# Fitting a nanobody to a nematode fatty-acid ligase

An aspartate stands out from a helix otherwise rich in small and greasy residues, offering a polar handhold on a largely hydrophobic site. It belongs to our target, a long-chain-fatty-acid--CoA ligase from Strongyloidea, possibly just one domain of the enzyme. The binder is a nanobody. All structures and binding changes here are computed, and none has been checked by experiment.

Target: MSYREVEAKVSVVAAGLKDLATGDEPKVVIFAETRAHWLITALACFRANIPIVTVYATLGEDAIAHAIDETGSSILVTSSELLVKVVNLGKRCASLHTLVYFPKVDKAAPEPDLTQFQYVYIT

Starting nanobody: QVQLQESGGGLVQAGGSLRLSCAASGNSYILFYMGWYRQAPGKEREFVAAIFVRGTAVYADSVKGRFTISRDNAKNTVYLQMNSLKPEDTAVYYCASELGAYWGQGTQVTVSS

Modelled complex:
Amino acid sequence: MSYREVEAKVSVVAAGLKDLATGDEPKVVIFAETRAHWLITALACFRANIPIVTVYATLGEDAIAHAIDETGSSILVTSSELLVKVVNLGKRCASLHTLVYFPKVDKAAPEPDLTQFQYVYIT
Amino acid sequence: QVQLQESGGGLVQAGGSLRLSCAASGNSYILFYMGWYRQAPGKEREFVAAIFVRGTAVYADSVKGRFTISRDNAKNTVYLQMNSLKPEDTAVYYCASELGAYWGQGTQVTVSS
Repeated sequence: MSYREVEAKVSVVAAGLKDLATGDEPKVVIFAETRAHWLITALACFRANIPIVTVYATLGEDAIAHAIDETGSSILVTSSELLVKVVNLGKRCASLHTLVYFPKVDKAAPEPDLTQFQYVYIT
Repeated sequence: QVQLQESGGGLVQAGGSLRLSCAASGNSYILFYMGWYRQAPGKEREFVAAIFVRGTAVYADSVKGRFTISRDNAKNTVYLQMNSLKPEDTAVYYCASELGAYWGQGTQVTVSS
């Protein structure tokens, strides 16, 4: 992936996150493997001046919920592979209402029940 | 898995209008981003327009003021209204989700003088 291609993706994601990040002090939690999408999301948050909270992909539900609750984060960005770990967070974390996830390329992945989130988007 | 299907392409005279549609299927949730790209023969694929989940739109400079992108979340569909078409708009138009790597098969738009 070229630097120009990365820049274009970062610009798109930044505009989209800014569009979602309404209200007082919105924060994005990134719970994903450190790959291109993780990096693009992190750079987009920096460009949009949106505070970012990173959570290691190996952590369990309790640790993820603690990070979200302590920071008051409203938007969770994750991967399709990790969706099963976050299905209960929408009701568990009072501040968290929006889930955005990036799907796997070239694979059909089962979508778990995400109805605990008020808003769910695929990127 | 998400599938994207373009429609609405065809032959149109310069100065005319055409409306493209992109229907998404296979997803239970709304796409964060849907965009249009185009590729003319012998050229690289280029960005045309994109729309985000809450309705914010972005356009390439070459189409600003002539093209309008919109979405209908109830139909899981994005539209590209193309007005004041020029021969240089001739291309295959692709609907895409940029980060999800989902692409439609393309729809041909040909603008004759």

Numbering runs sequentially along each chain, without an antibody scheme. At the start, the nanobody's CDR1 pairs backbone to backbone with target I122, CDR2 holds the aspartate, D19, and CDR3 reaches target K9, V13 and P103. Substitutions are always in the nanobody, and the residues they touch are the target's. Each trial builds on the current lead, the best design so far.

## Trial 1: I30P, F32Y, V53P

I30 and V53 lean on target Y121, while F32 lies among G16, L20, Y121 and T123. The likely effect is that predicted binding gets neither stronger nor weaker, so the starting design stays. Y32 adds hydrogen bonds to the target backbone at V13 and L17, but P53 lets go of L20, so gains and losses may cancel.

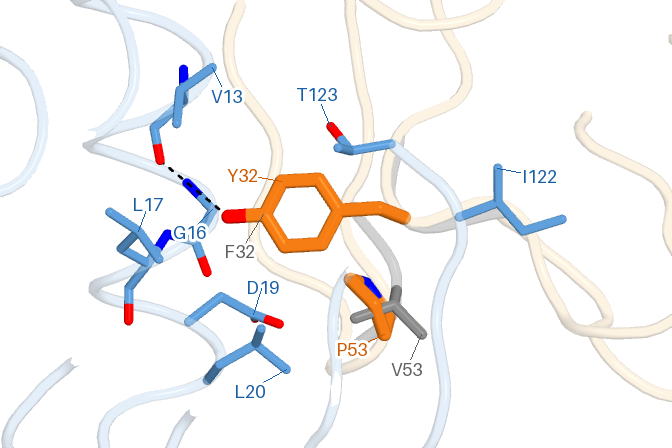
F32Y and V53P near target V13, L17 and L20, with old side chains gray, new ones orange and target residues blue. In every panel, a dashed line is a polar contact in that particular model; the discussion ignores those that don't recur across predictions.

## Trial 2: V53P, E98P

V53 in CDR2 touches target L20 and Y121, and E98 in CDR3 grazes K9. The pair appears beneficial to predicted binding and becomes the current lead. The prolines keep those contacts, while the nanobody's F32 gains V13 and V100 and its R54 gains T22. Stiffer loops could be responsible, though neither proline can take sole credit.

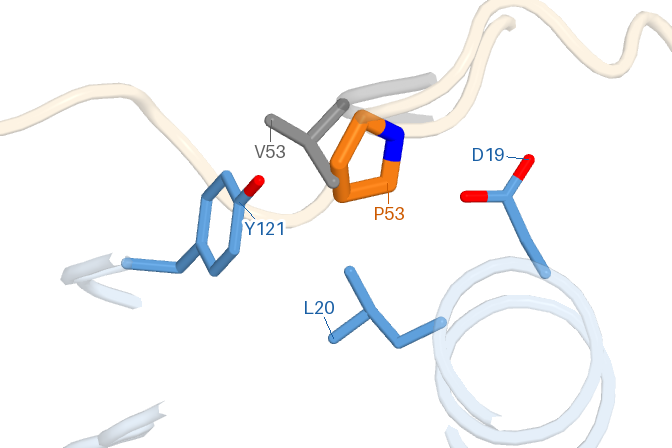
V53P beside target D19, L20 and Y121.

## Trial 3: Y29I, Y33Q

In CDR1, Y29 rests against target Y101, L114 and V120, and Y33 touches V12. If both are replaced, the computed verdict is severe impairment, and the lead stands. No reliable pose emerges. Isoleucine may be too small to cover the patch under Y29, but the two effects cannot be separated.

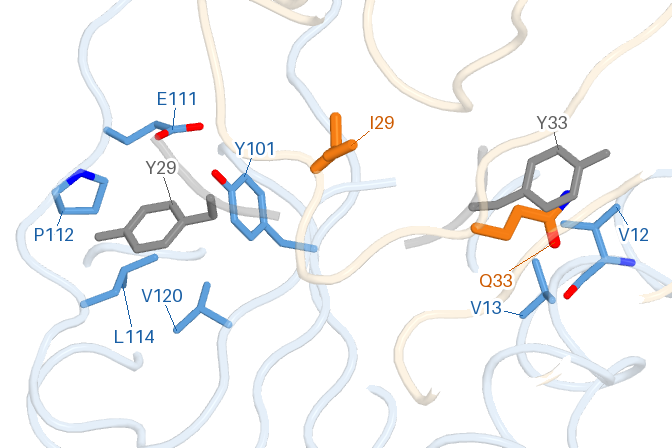
Y29I and Y33Q, laid onto the earlier pose, near target V12, Y101, L114 and V120.

## Trial 4: I30V, Y33W, T56S

I30 touches target Y121, Y33 touches V12, and T56 hydrogen-bonds to D19. Predicted binding comes out about the same, leaving the lead in place. The pose shifts: W33 takes over the nanobody's F32 contacts with V13 and G16, and pairs with the I122 backbone. S56 still holds D19. This looks like one fit traded for another.

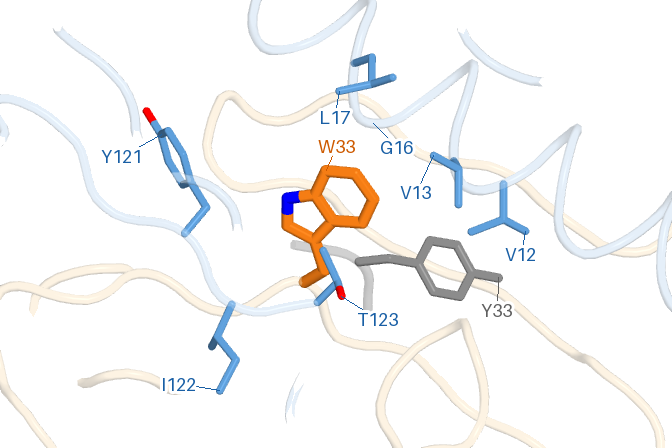
Y33W among target V13, G16, I122 and T123.

## Trial 5: S28N, F52N, G100W

S28 has no steady partner, F52 covers target V12, A15, G16 and D19, and the G100 backbone bonds to K107 and T123. The set appears very detrimental to modelled binding and is dropped. With no trustworthy pose, we can only infer that asparagine covers the helix poorly or that tryptophan crowds a spot suited to glycine.

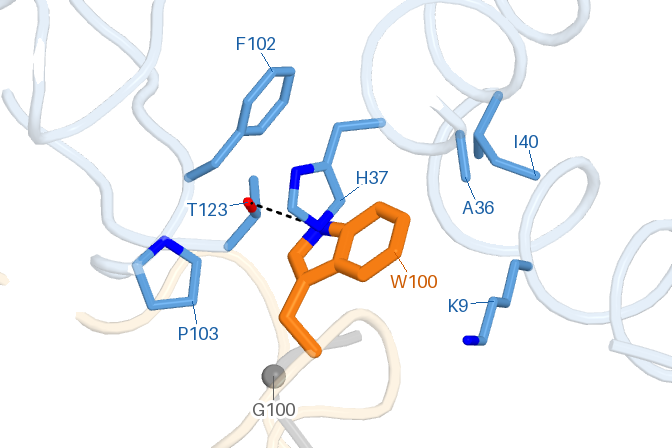
G100W near target H37, F102, P103 and T123.

## Trial 6: F52Y, P53K

F52 lies on the target helix, and P53 touches L20 and Y121. If these substitutions are introduced, the predicted verdict is heavy impairment, so the lead is kept. The complex has no dependable pose. Either an added hydroxyl or a flexible, charged lysine might sit badly on this greasy surface.

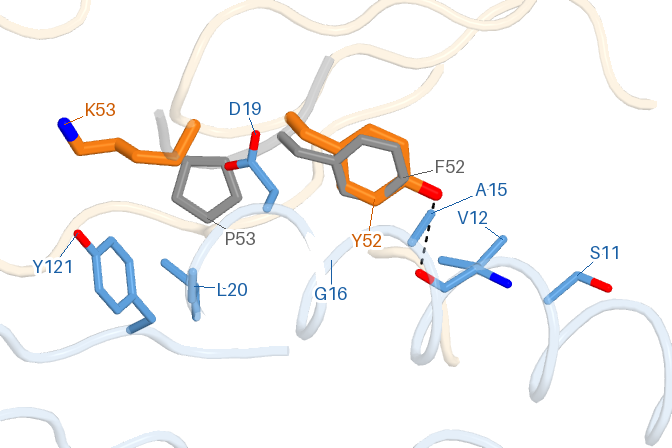
F52Y and P53K near target V12, A15, L20 and Y121.

## Trial 7: I30S, Y33G, L99F

I30 touches target Y121, Y33 touches V12, and L99 in CDR3 meets K9, V12, V13 and T123. The likely effect is that modelled binding gets stronger, and this becomes the current lead.

F99 reaches into a pocket lined by V13, H37, I40, F102 and T123, and its backbone bonds to K9. S30 keeps the backbone pairing with I122. G33 makes no steady contact, but the nanobody's framework F47 now meets V12. A better-filled pocket is a plausible explanation, though L99F is not isolated.

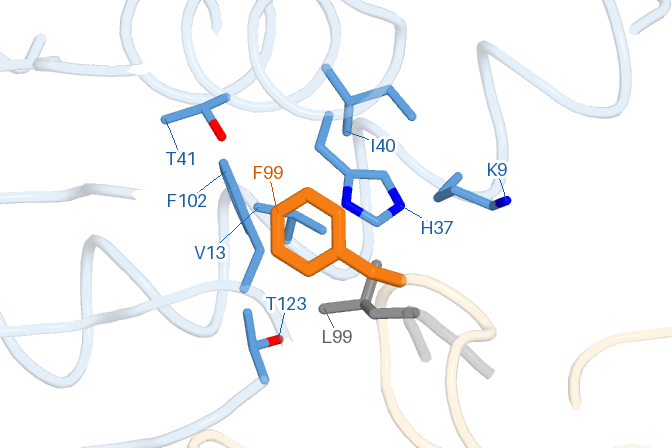
L99F among target V13, H37, I40 and F102.

## Trial 8: M34R, A57T, A101Y

M34 and A57 have no steady target contacts, and A101 in CDR3 touches only P103. The trio appears beneficial to computed binding and is carried forward as the current lead. The nanobody's new Y101 hydrogen-bonds to target H37 and lies against H37, F102 and P103. R34 and T57 remain unengaged, making the tyrosine the likeliest contributor, although indirect effects are possible.

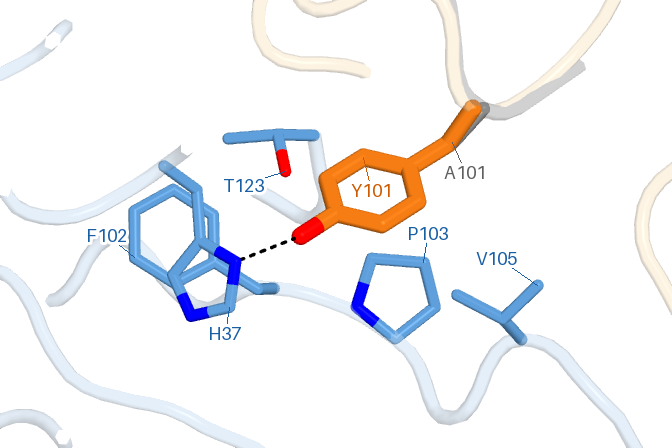
A101Y beside target H37, F102 and P103.

## Trial 9: S30I, Y101A

S30 touches target Y121 and pairs with I122, while the nanobody's Y101 holds H37, F102 and P103. If both revert, the predicted verdict is impairment, and the lead stays. I30 keeps the same contacts. A101 retains P103 and gains a backbone bond to K107, but loses H37 and F102, which probably explains the decline.

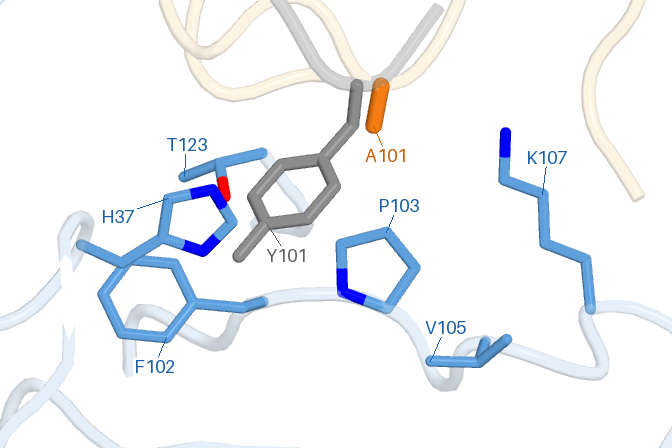
Y101A near target H37, F102, P103 and K107.

## Trial 10: Y29M, R54N, S97Y

Y29 covers target Y101, E111, L114 and V120, R54 holds D19 and T22, and S97 bonds to the T123 backbone. Binding is expected to get much weaker, so the set is discarded. No credible pose remains. All three loops are disturbed at once, leaving the cause unresolved.

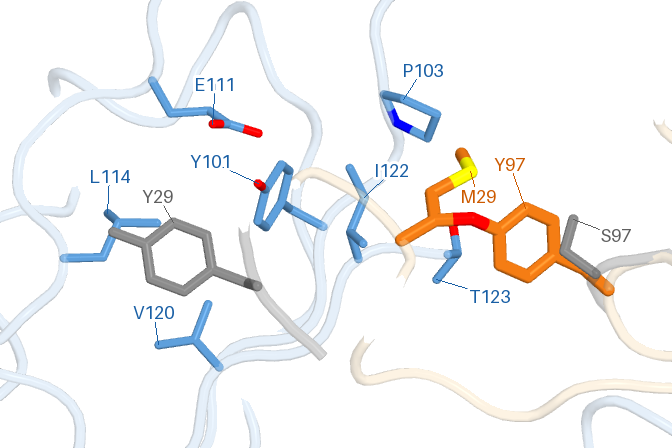
Y29M and S97Y, laid onto the earlier pose, near target Y101, L114, V120 and T123.

## Trial 11: S30P, L31P, P98E

S30 pairs with target I122, L31 brushes Y121 and I122, and P98 skims K9, V12 and V13. The combination appears strongly detrimental to predicted binding and is not kept. That is despite a new salt bridge from E98 to K9. CDR1 keeps its contacts, while the nanobody's G55 loses its bond to D19. Moving prolines around may distort the loops.

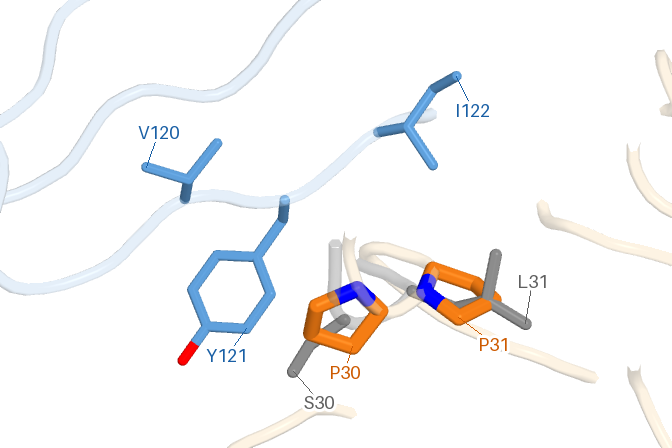
S30P and L31P beside target V120, Y121 and I122.

## Trial 12: S30K, R54P, Y101L

S30 touches target Y121, the R54 backbone bonds to D19, and the nanobody's Y101 bonds to H37. If all three change, the modelled verdict is major impairment, and the lead holds. K30 keeps its contacts, and L101 packs as tyrosine did but cannot bond to H37. P54 lacks a backbone NH, and both it and neighboring G55 stop bonding to D19. These polar losses probably add up.

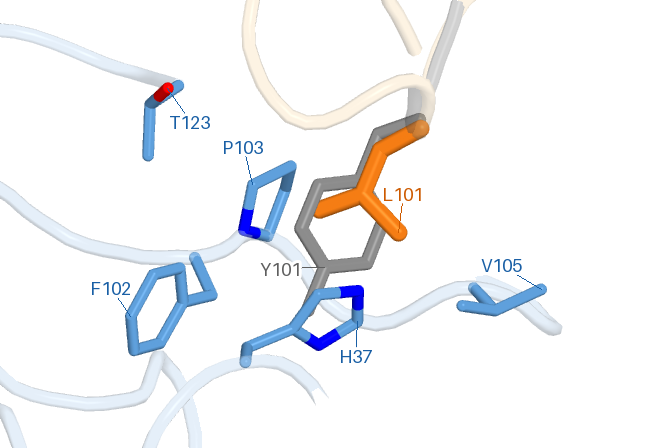
Y101L beside target H37, F102 and P103.

## Trial 13: S30L, F52A, G55S

S30 touches target Y121, F52 spans V12, A15, G16 and D19, and the G55 backbone bonds to D19. The likely effect is that predicted binding gets weaker, so the lead is unchanged. L30 and S55 preserve the old contacts, but A52 reaches only A15. Uncovering the helix is the probable cost.

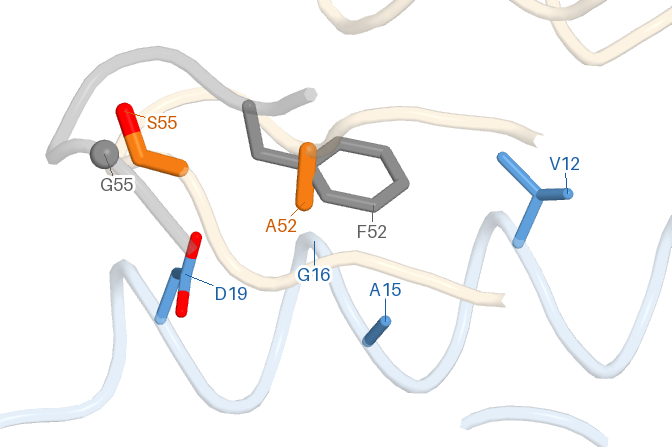
F52A and G55S against target V12, A15, G16 and D19.

## Trial 14: L31P, P98E, Y101E

L31 and P98 touch the target only lightly, whereas the nanobody's Y101 engages H37, F102 and P103. The set appears highly detrimental to computed binding and is dropped. E101 still bonds to H37 but loses F102, and E98 touches V12 without a salt bridge. L31P and P98E also occur in trial 11, so suspicion falls on them.

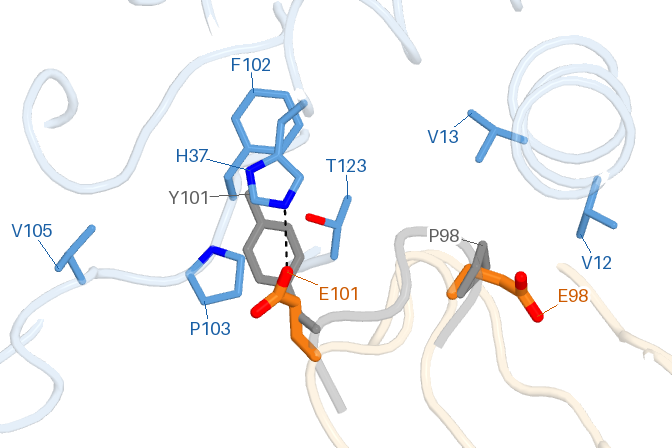
Y101E and P98E near target V12, V13, H37 and P103.

## Trial 15: F52N, F99Q

F52 covers the target helix, and F99 fills the pocket by I40. If both become amides, the predicted verdict is severe impairment, and the lead remains. Neither new residue finds a steady contact, the pose shifts, and the nanobody's R54 releases D19. Polar side chains seem poor replacements for these hydrophobic anchors.

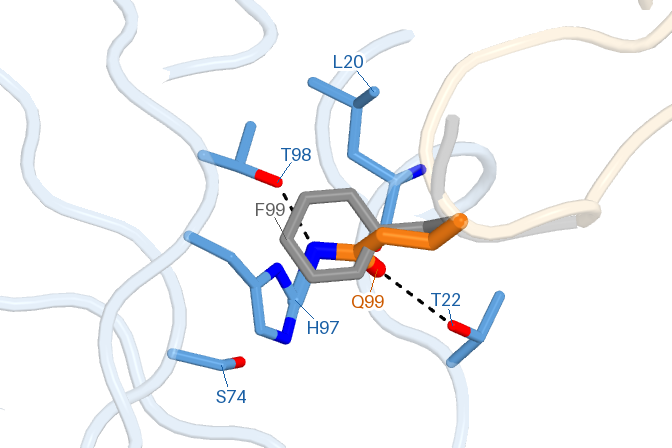
F99Q, with the old binder laid onto the new pose, near target L20, T22, S74, H97 and T98.

## Trial 16: S30I, Y101E

S30 pairs with target I122, and the nanobody's Y101 bonds to H37. Binding is expected to get neither stronger nor weaker, and the lead is retained. I30 keeps the pairing, while E101 bonds to H37 and touches P103 and T123. This variant differs from trial 9 only in having glutamate instead of alanine, which suggests that engaging H37 matters more than having a ring.

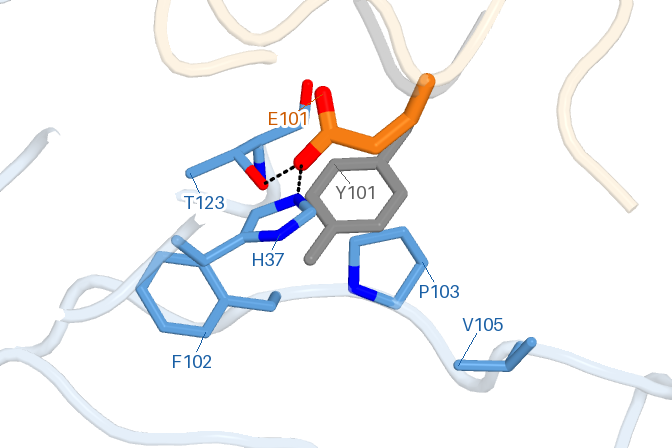
Y101E beside target H37, P103 and T123.

## Trial 17: S30P, L31P, R34M

S30 pairs with target I122, L31 grazes Y121 and I122, and R34 has no steady partner. The set appears detrimental to predicted binding and is left behind. The contacts are unchanged and do not explain the result. Trial 11 shares both prolines and falls further, hinting that P98E carries a cost of its own.

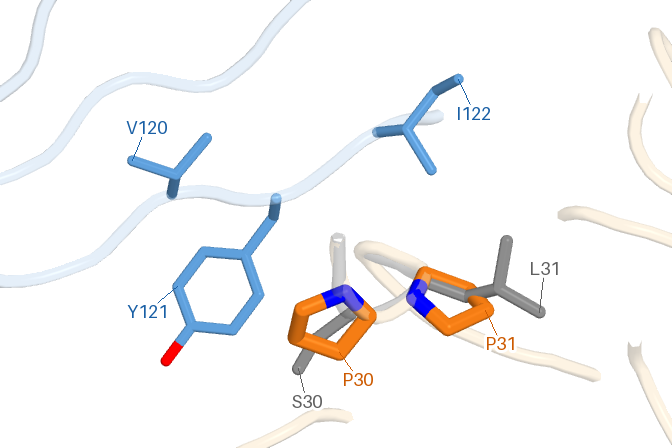
S30P and L31P near target V120, Y121 and I122.

## Trial 18: Y29F, F99L, Y101A

Y29 covers the target patch around L114, F99 fills the I40 pocket, and the nanobody's Y101 holds H37. If all three are trimmed, the computed verdict is heavy impairment, and the lead stands. F29 moves to I122, L99 touches only K9 and V13, and A101 loses H37 and F102. Several anchors probably weaken together.

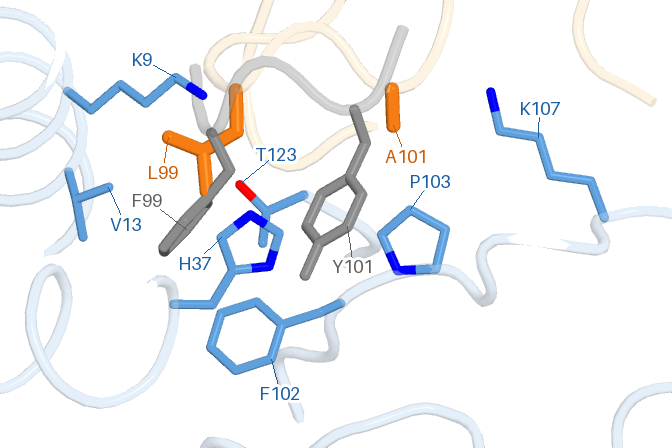
F99L and Y101A near target K9, V13, H37 and F102.

## The final design

The best design comes from trial 8 and carries I30S, Y33G, M34R, V53P, A57T, E98P, L99F and A101Y. It is predicted to bind far better than the start, with a confidently modelled interface.

Final nanobody: QVQLQESGGGLVQAGGSLRLSCAASGNSYSLFGRGWYRQAPGKEREFVAAIFPRGTTVYADSVKGRFTISRDNAKNTVYLQMNSLKPEDTAVYYCASPFGYYWGQGTQVTVSS

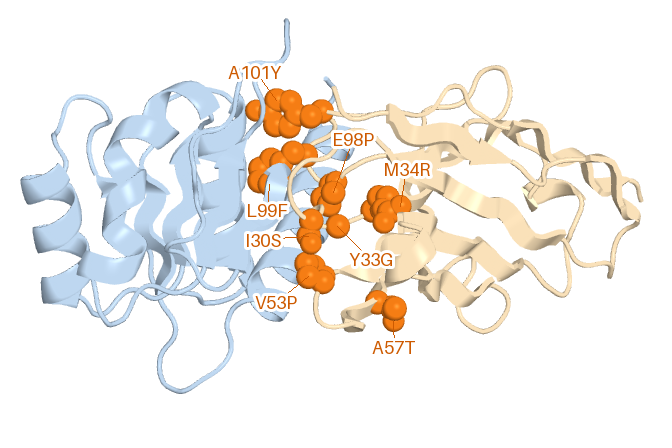
The final complex, with the target pale blue, the nanobody pale orange and side chains that differ from the start as orange spheres.

## What this target wants

The predictions favor aromatic anchors on the nanobody: Y29 against target L114 and V120, F32 by G16 and L20, F52 along the helix, and F99 in the pocket beside I40. Every variant replacing Y29, F52 or F99 in the lead fares worse, though always alongside other substitutions. Nanobody position 101 does best with a side chain that can hydrogen-bond to target H37, such as tyrosine or glutamate.

The models also favor preserving backbone bonds, from nanobody positions 30 and 32 to target I122 and from positions 54 to 56 to D19. The side chain at 30 seems flexible in its requirements, and the lead keeps prolines at 53 and 98. The predictions argue against small or polar replacements for the anchors, proline at 31 or 54, bulk at 100, and trading P98 for glutamate, even when it can reach target K9.